Scientist: The starting design is a 74-residue minibinder: GGEDPDDEDEELDDEEFFLRMAAFLEKRFREMVRRGELSPGEQEEFKARHLAQASRALPDNPALLEKFKRVFLQ

Its target is a GIY-YIG domain-containing protein from Alphaproteobacteria: MLLAGGFEHTADWVLVSGDLRPSEVLPKRRGVYAFMKDDDALYVGVATMGLAKRLYFYGRPGVTQRTSQRIGAALKAELEAGATIRIFTASPPDLEWNGLPVAGDAGLELGLIQTFRPPWNLRSSKAASSPGSL

How do they fit together?

Colleague: Every structure and binding effect here is computed rather than measured. The binder's acidic N-terminal loop runs past target R54, T67 and R123. Its first helix forms salt bridges through D14 to target K28 and K53, and sets F17, F18 and F24 against the surface. The other helices meet target E24 and V25.

Scientist: The first trial is R20G. What happens without that binder arginine?

Colleague: R20 hydrogen-bonds to target Y56 but sits near the like-charged target R60. Predicted binding is improved. Glycine only grazes target R21, and relief of charge repulsion may outweigh the lost bond. R20G is carried forward, and each trial builds on the best design so far.

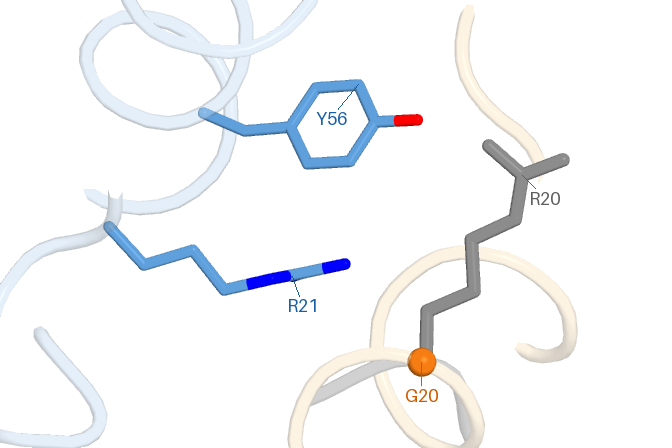
R20G beside target R21 and Y56, with the old side chain gray, the new orange and target residues blue. Only one of the repeated predictions is pictured each time, with dashes for its possible hydrogen bonds; a bond that most other predictions lack is treated as absent in the text.

Scientist: What about L25I, in the same helix?

Colleague: L25 lightly brushes target S23 and V25. The mutation is expected to hurt and is dropped. Isoleucine still skims V25, so contacts explain little; its beta branch may suit the helix less well.

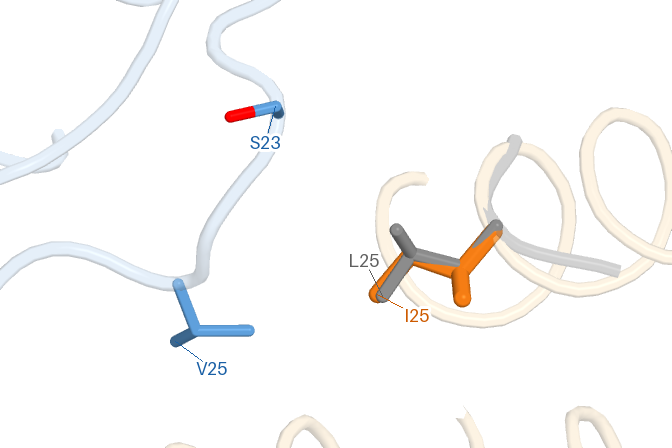
L25I with target S23 and V25.

Scientist: And G1N, at the binder's tip?

Colleague: G1 scarcely reaches target E109. Predicted binding is essentially unchanged, so glycine stays. Asparagine has only glancing contact with target V46 and T48.

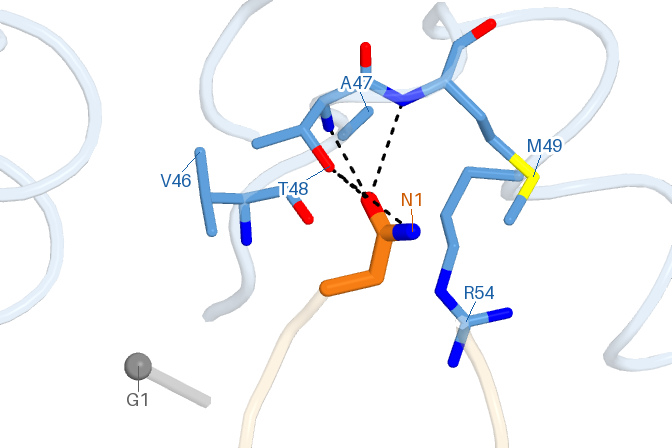
G1N near target V46, T48 and R54, with the old binder laid onto the new pose.

Scientist: How do E3D, D4E and M21Q fare together?

Colleague: Binder E3 forms salt bridges with target R70 and R123, D4 brushes the region around target T67, and M21 rests on target E24 and V25. Predicted binding is greatly reduced, and none is kept. D3 retains only the R123 contact, E4 hydrogen-bonds to target Y43, and Q21 bonds to the backbone of target P22. Losing methionine's packing may matter, but this trial doesn't isolate it.

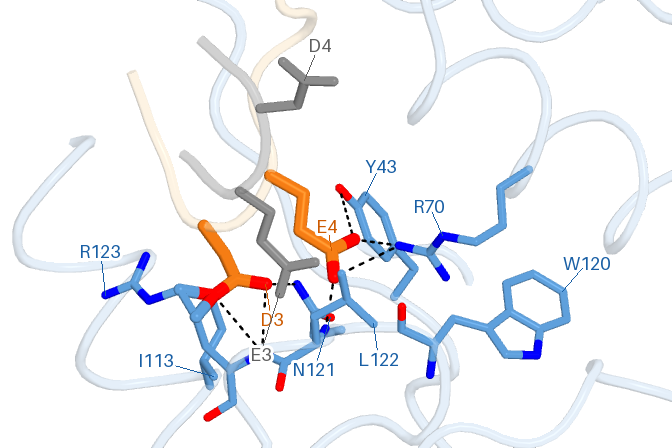
E3D and D4E with target Y43, R70, N121 and R123.

Scientist: What does F24M do?

Colleague: Binder F24 lies across target V14, V16, D19 and R21. The variant is expected to be a much weaker binder and is discarded. It has no reliable modelled placement, suggesting that a flexible chain cannot replace the broad ring on these strands.

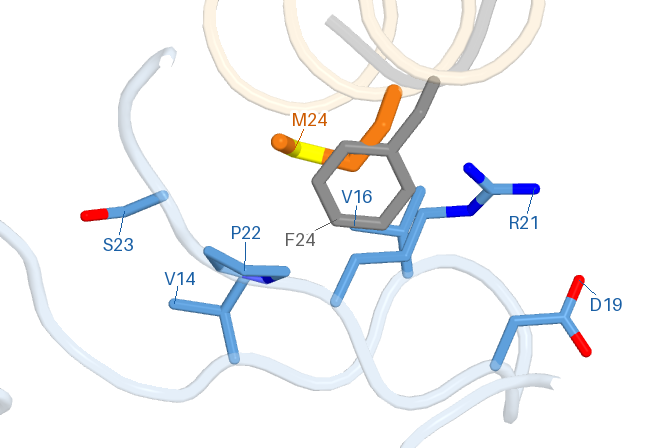
F24M with target V14, V16, D19 and R21.

Scientist: And F24H, combined with E16N and R49E?

Colleague: Besides F24's packing, binder E16 grazes target Y56 and binder R49 pairs with target E24. Predicted binding is sharply reduced, with no dependable pose, so the set is dropped. A more polar ring at 24 or an acid facing E24 could be responsible, though the effects can't be separated.

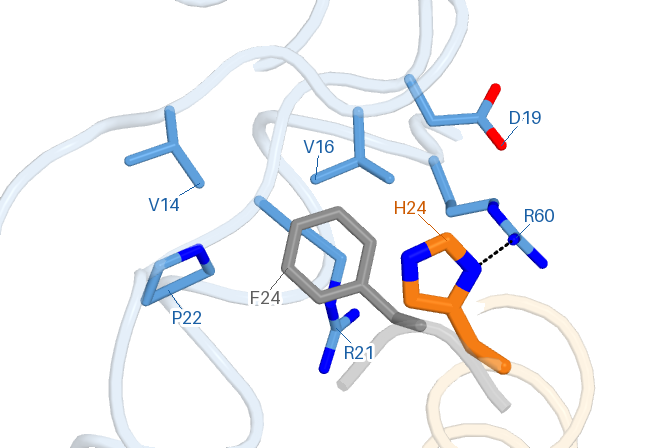
F24H with target V14, V16, D19 and R21.

Scientist: What comes of E3D, E8A and F17V?

Colleague: E3 engages target R70 and N121 through R123. Binder E8 hydrogen-bonds to target T48 and M49 and pairs with target R54, while F17 leans on target A52 and Y56. The combination is expected to help, and all three mutations are kept. D3 holds R123 but loses R70, A8 makes little contact, and V17 covers the same residues as phenylalanine. Binder E16 now hydrogen-bonds to Y56, perhaps because valine leaves room, but this trial alone credits no single mutation.

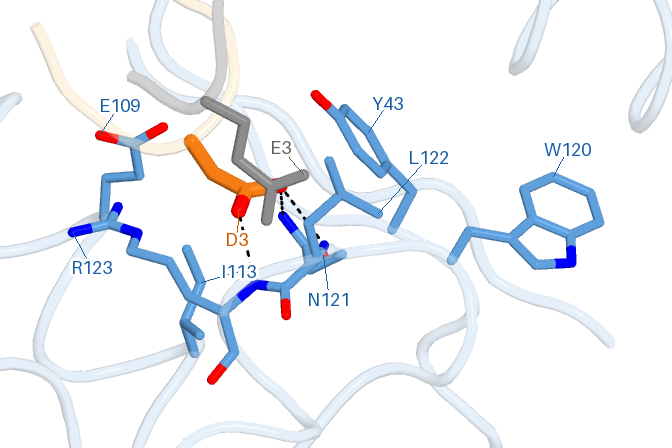
E3D with target N121, L122 and R123.

Scientist: How about D6S, V17T and F68L?

Colleague: Binder D6 skims target T64 through T67, V17 meets target A52 and Y56, and binder F68 rests against target V25. These mutations are expected to hurt badly and are left behind. No trustworthy pose emerges. Added polarity at 17, a smaller side chain at 68 or the lost charge could each contribute.

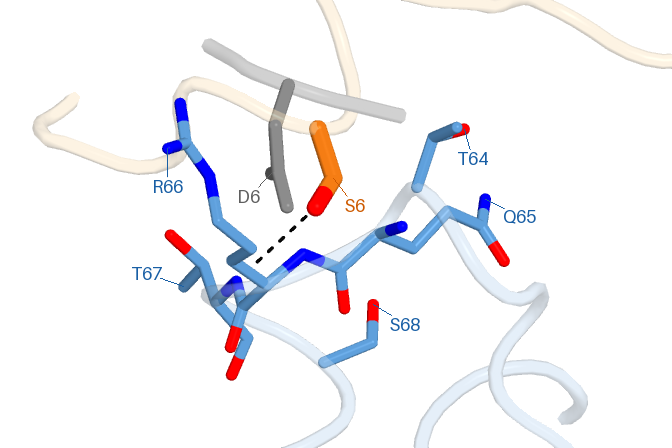
D6S with target T64, Q65, R66 and T67.

Scientist: What about D14W alone?

Colleague: D14 bridges target K28 and K53. Predicted binding is greatly reduced, so aspartate stays. Tryptophan lies against K28, but both salt bridges vanish, as does binder E16's bond to target Y56. Bulk apparently cannot substitute for negative charge between these lysines.

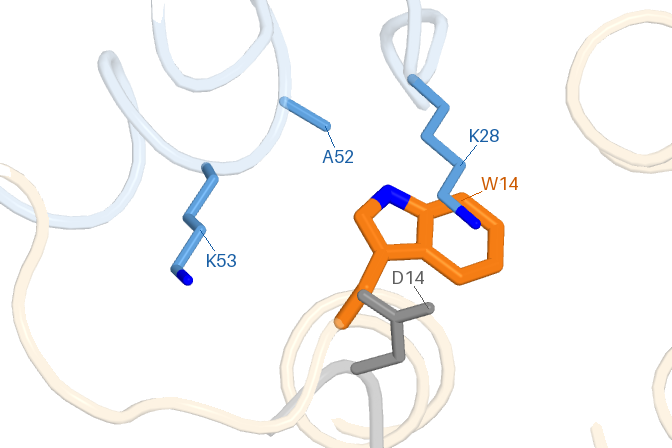
D14W with target K28, A52 and K53.

Scientist: And D4E by itself?

Colleague: In the best design so far, D4 touches target T67. Predicted binding is about the same, and D4 remains. Glutamate hydrogen-bonds to target Y43 instead, plausibly an even trade.

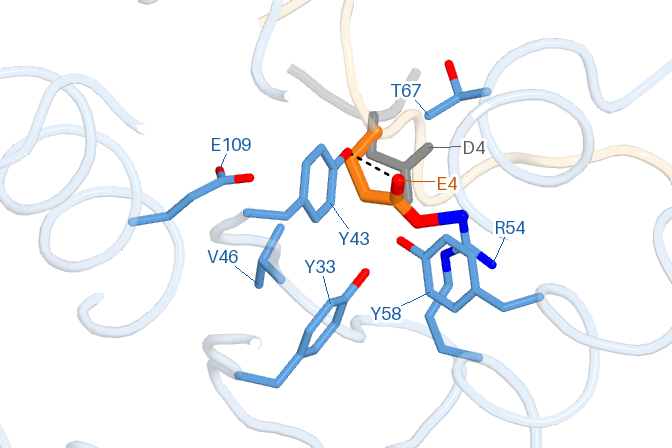
D4E with target Y43, R54 and T67.

Scientist: What happens with M21V, F24I and R49K?

Colleague: M21 now contacts target R21 and E24, F24 covers its strand patch, and R49 pairs with target E24. This is expected to be a far weaker binder and isn't kept. V21 meets target V25 and K49 preserves the salt bridge, but I24 reaches only target V16 and R21. Reduced coverage there would fit the F24M result, though the other mutations may contribute.

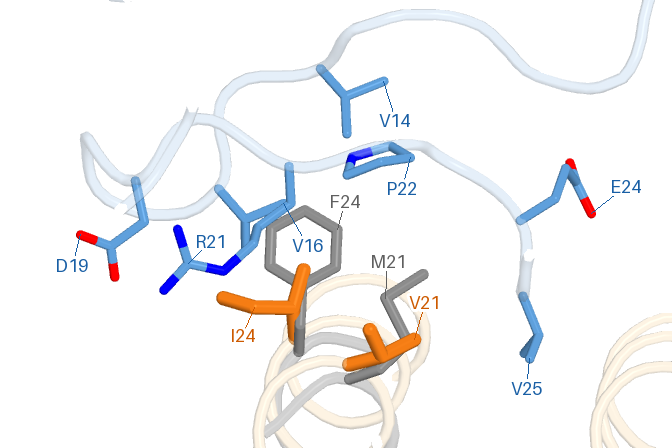
F24I and M21V with target V14, V16, D19, R21 and V25.

Scientist: What if V17F restores the original ring?

Colleague: V17 sits against target A52 and Y56. Predicted binding is reduced, so valine stays. Phenylalanine touches the same pair, but binder E16 loses Y56 and binder F18 loses A52. This isolates a benefit from valine, probably that its small size lets its neighbors reach the target.

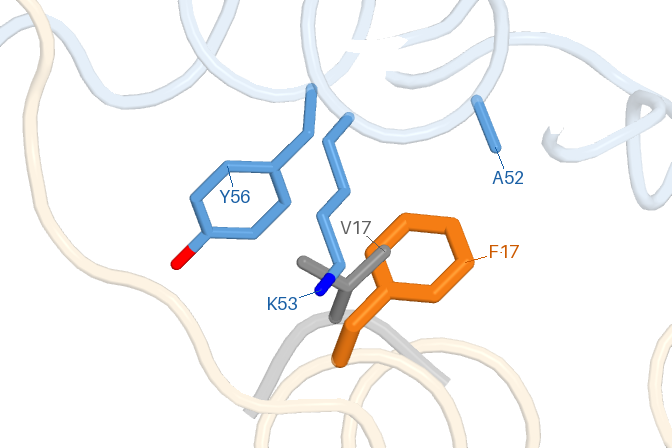
V17F with target A52, K53 and Y56.

Scientist: How do D7E, D14R and L25R turn out?

Colleague: Binder D7 pairs with target R54 and hydrogen-bonds to target S68. D14 holds the two target lysines, and L25 is barely in contact. The set is expected to hurt severely and is discarded. The binder cannot be placed with confidence. Arginine facing those lysines is a plausible cause, though not an isolated one.

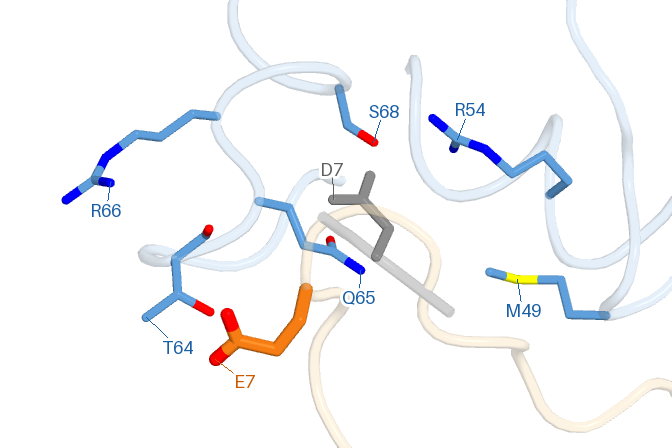
D7E near target R54, Q65 and S68, with the variant laid onto the earlier design's pose.

Scientist: What does R49S do in the second helix?

Colleague: R49 has its salt bridge to target E24. Predicted binding is roughly unchanged, and arginine is retained. Serine makes no lasting contact, but binder H50 gains hydrogen bonds to target S23 and E24, which may compensate.

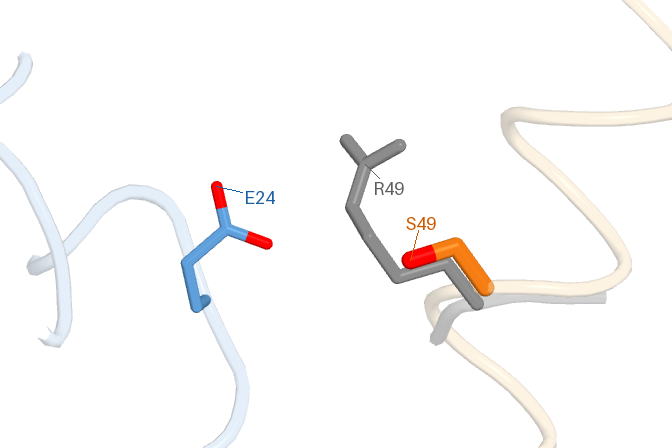
R49S with target E24.

Scientist: And nearby Q53K?

Colleague: Binder Q53 nestles against target E24 and V25, hydrogen-bonding to the former and the latter's backbone. The mutation is expected neither to help nor to hurt, and isn't adopted. The new lysine forms a salt bridge with E24, and binder H50 bonds to E24 too, apparently balancing the losses.

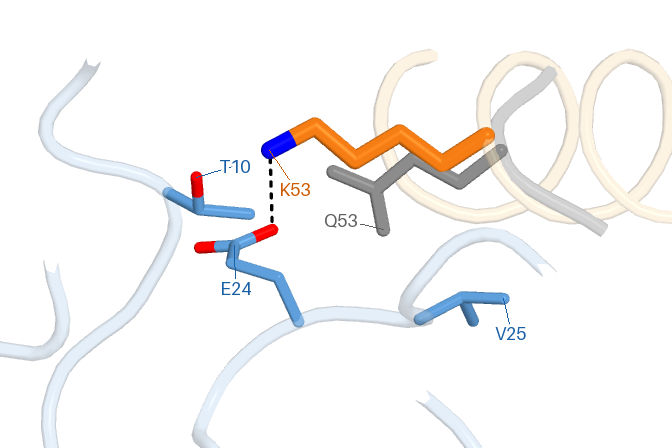
Q53K with target T10, E24 and V25.

Scientist: What about R49N?

Colleague: It again replaces the arginine paired with target E24. Predicted binding holds about level, so R49 stays. Asparagine has no stable contact, while binder H50 again bonds to target S23 and E24. That salt bridge seems dispensable.

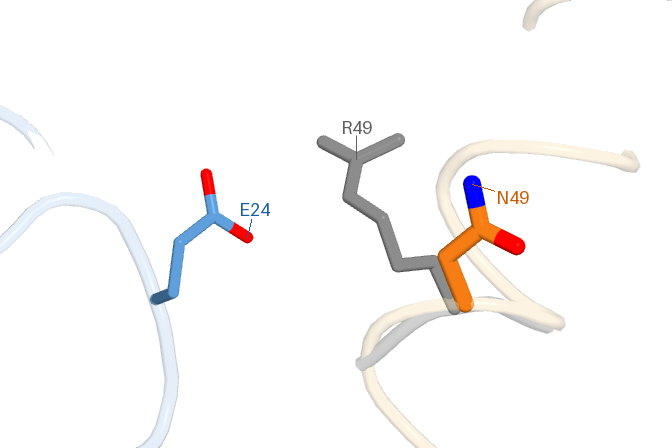
R49N with target E24.

Scientist: Back in the first helix, how does K27M fare?

Colleague: Binder K27 lies against target V16. The variant is expected to bind about equally well and is set aside. Methionine makes the same contact, suggesting that lysine's hydrocarbon portion already does the job.

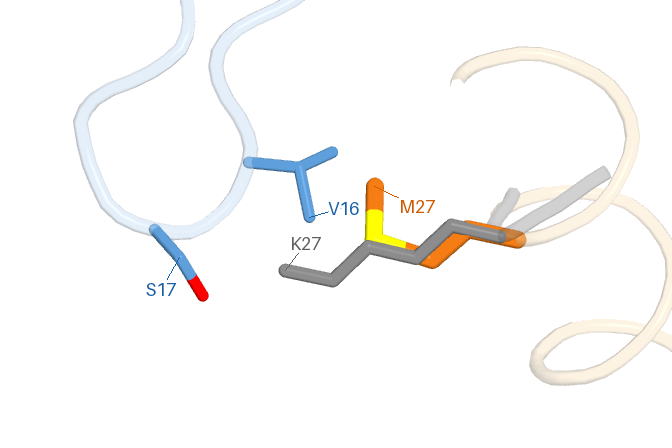
K27M with target V16 and S17.

Scientist: And P5E in the loop?

Colleague: Binder P5 just brushes target T67. Predicted binding is effectively unchanged, so proline remains. Glutamate is equally peripheral, and its charge appears to find no partner.

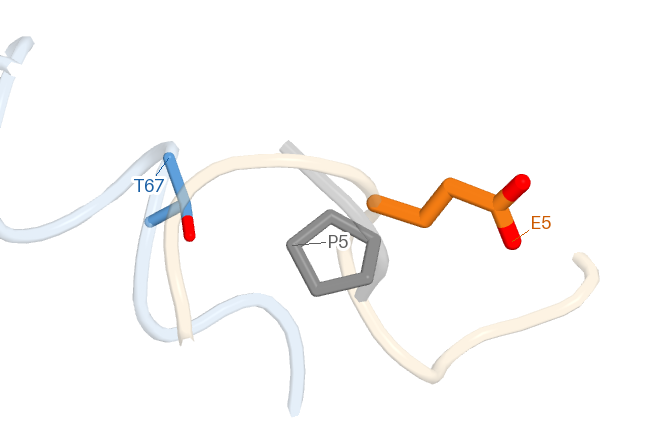
P5E with target T67.

Scientist: What does L12V do?

Colleague: Binder L12 fits against target K53, Y56 and F57, with its backbone hydrogen-bonded to K53. The variant is expected to be a stronger binder and is kept. Valine preserves those contacts, while binder D7 gains a backbone bond to target Q65 and D14 adds packing against target K28. The shorter side chain may let the loop settle closer.

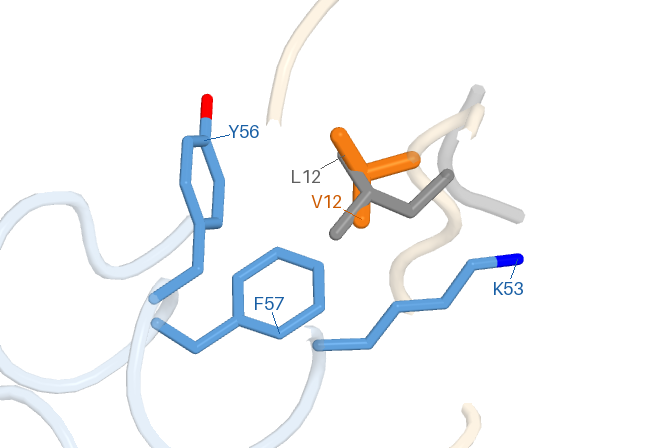
L12V with target K53, Y56 and F57.

Scientist: Which design is best overall?

Colleague: The one carrying E3D, E8A, L12V, F17V and R20G, whose predicted binding is greatly improved over the start, with a confidently modelled interface: GGDDPDDADEEVDDEEVFLGMAAFLEKRFREMVRRGELSPGEQEEFKARHLAQASRALPDNPALLEKFKRVFLQ

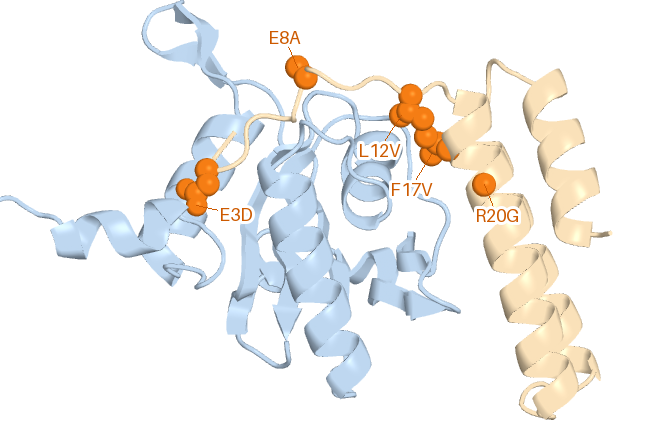
The final complex, with the target pale blue, the binder pale orange and side chains that differ from the start as orange spheres.

Scientist: So what does this target want from a binder?

Colleague: The predictions favor phenylalanine at binder position 24, spanning target V14, V16, D19 and R21, and aspartate at 14, between target K28 and K53. Around target Y56 they favor compact residues: valines at 12 and 17, and glycine over arginine at 20. The best design also keeps an acidic loop facing target R54 and R123, and binder F18 and F68 against target V25, though their separate contributions are unresolved.

Binder positions 1, 4, 5, 27, 49 and 53 tolerate the single mutations tried, without predicted gain. The predictions argue against replacing F24, removing the charge at 14, restoring the ring at 17 or putting isoleucine at 25.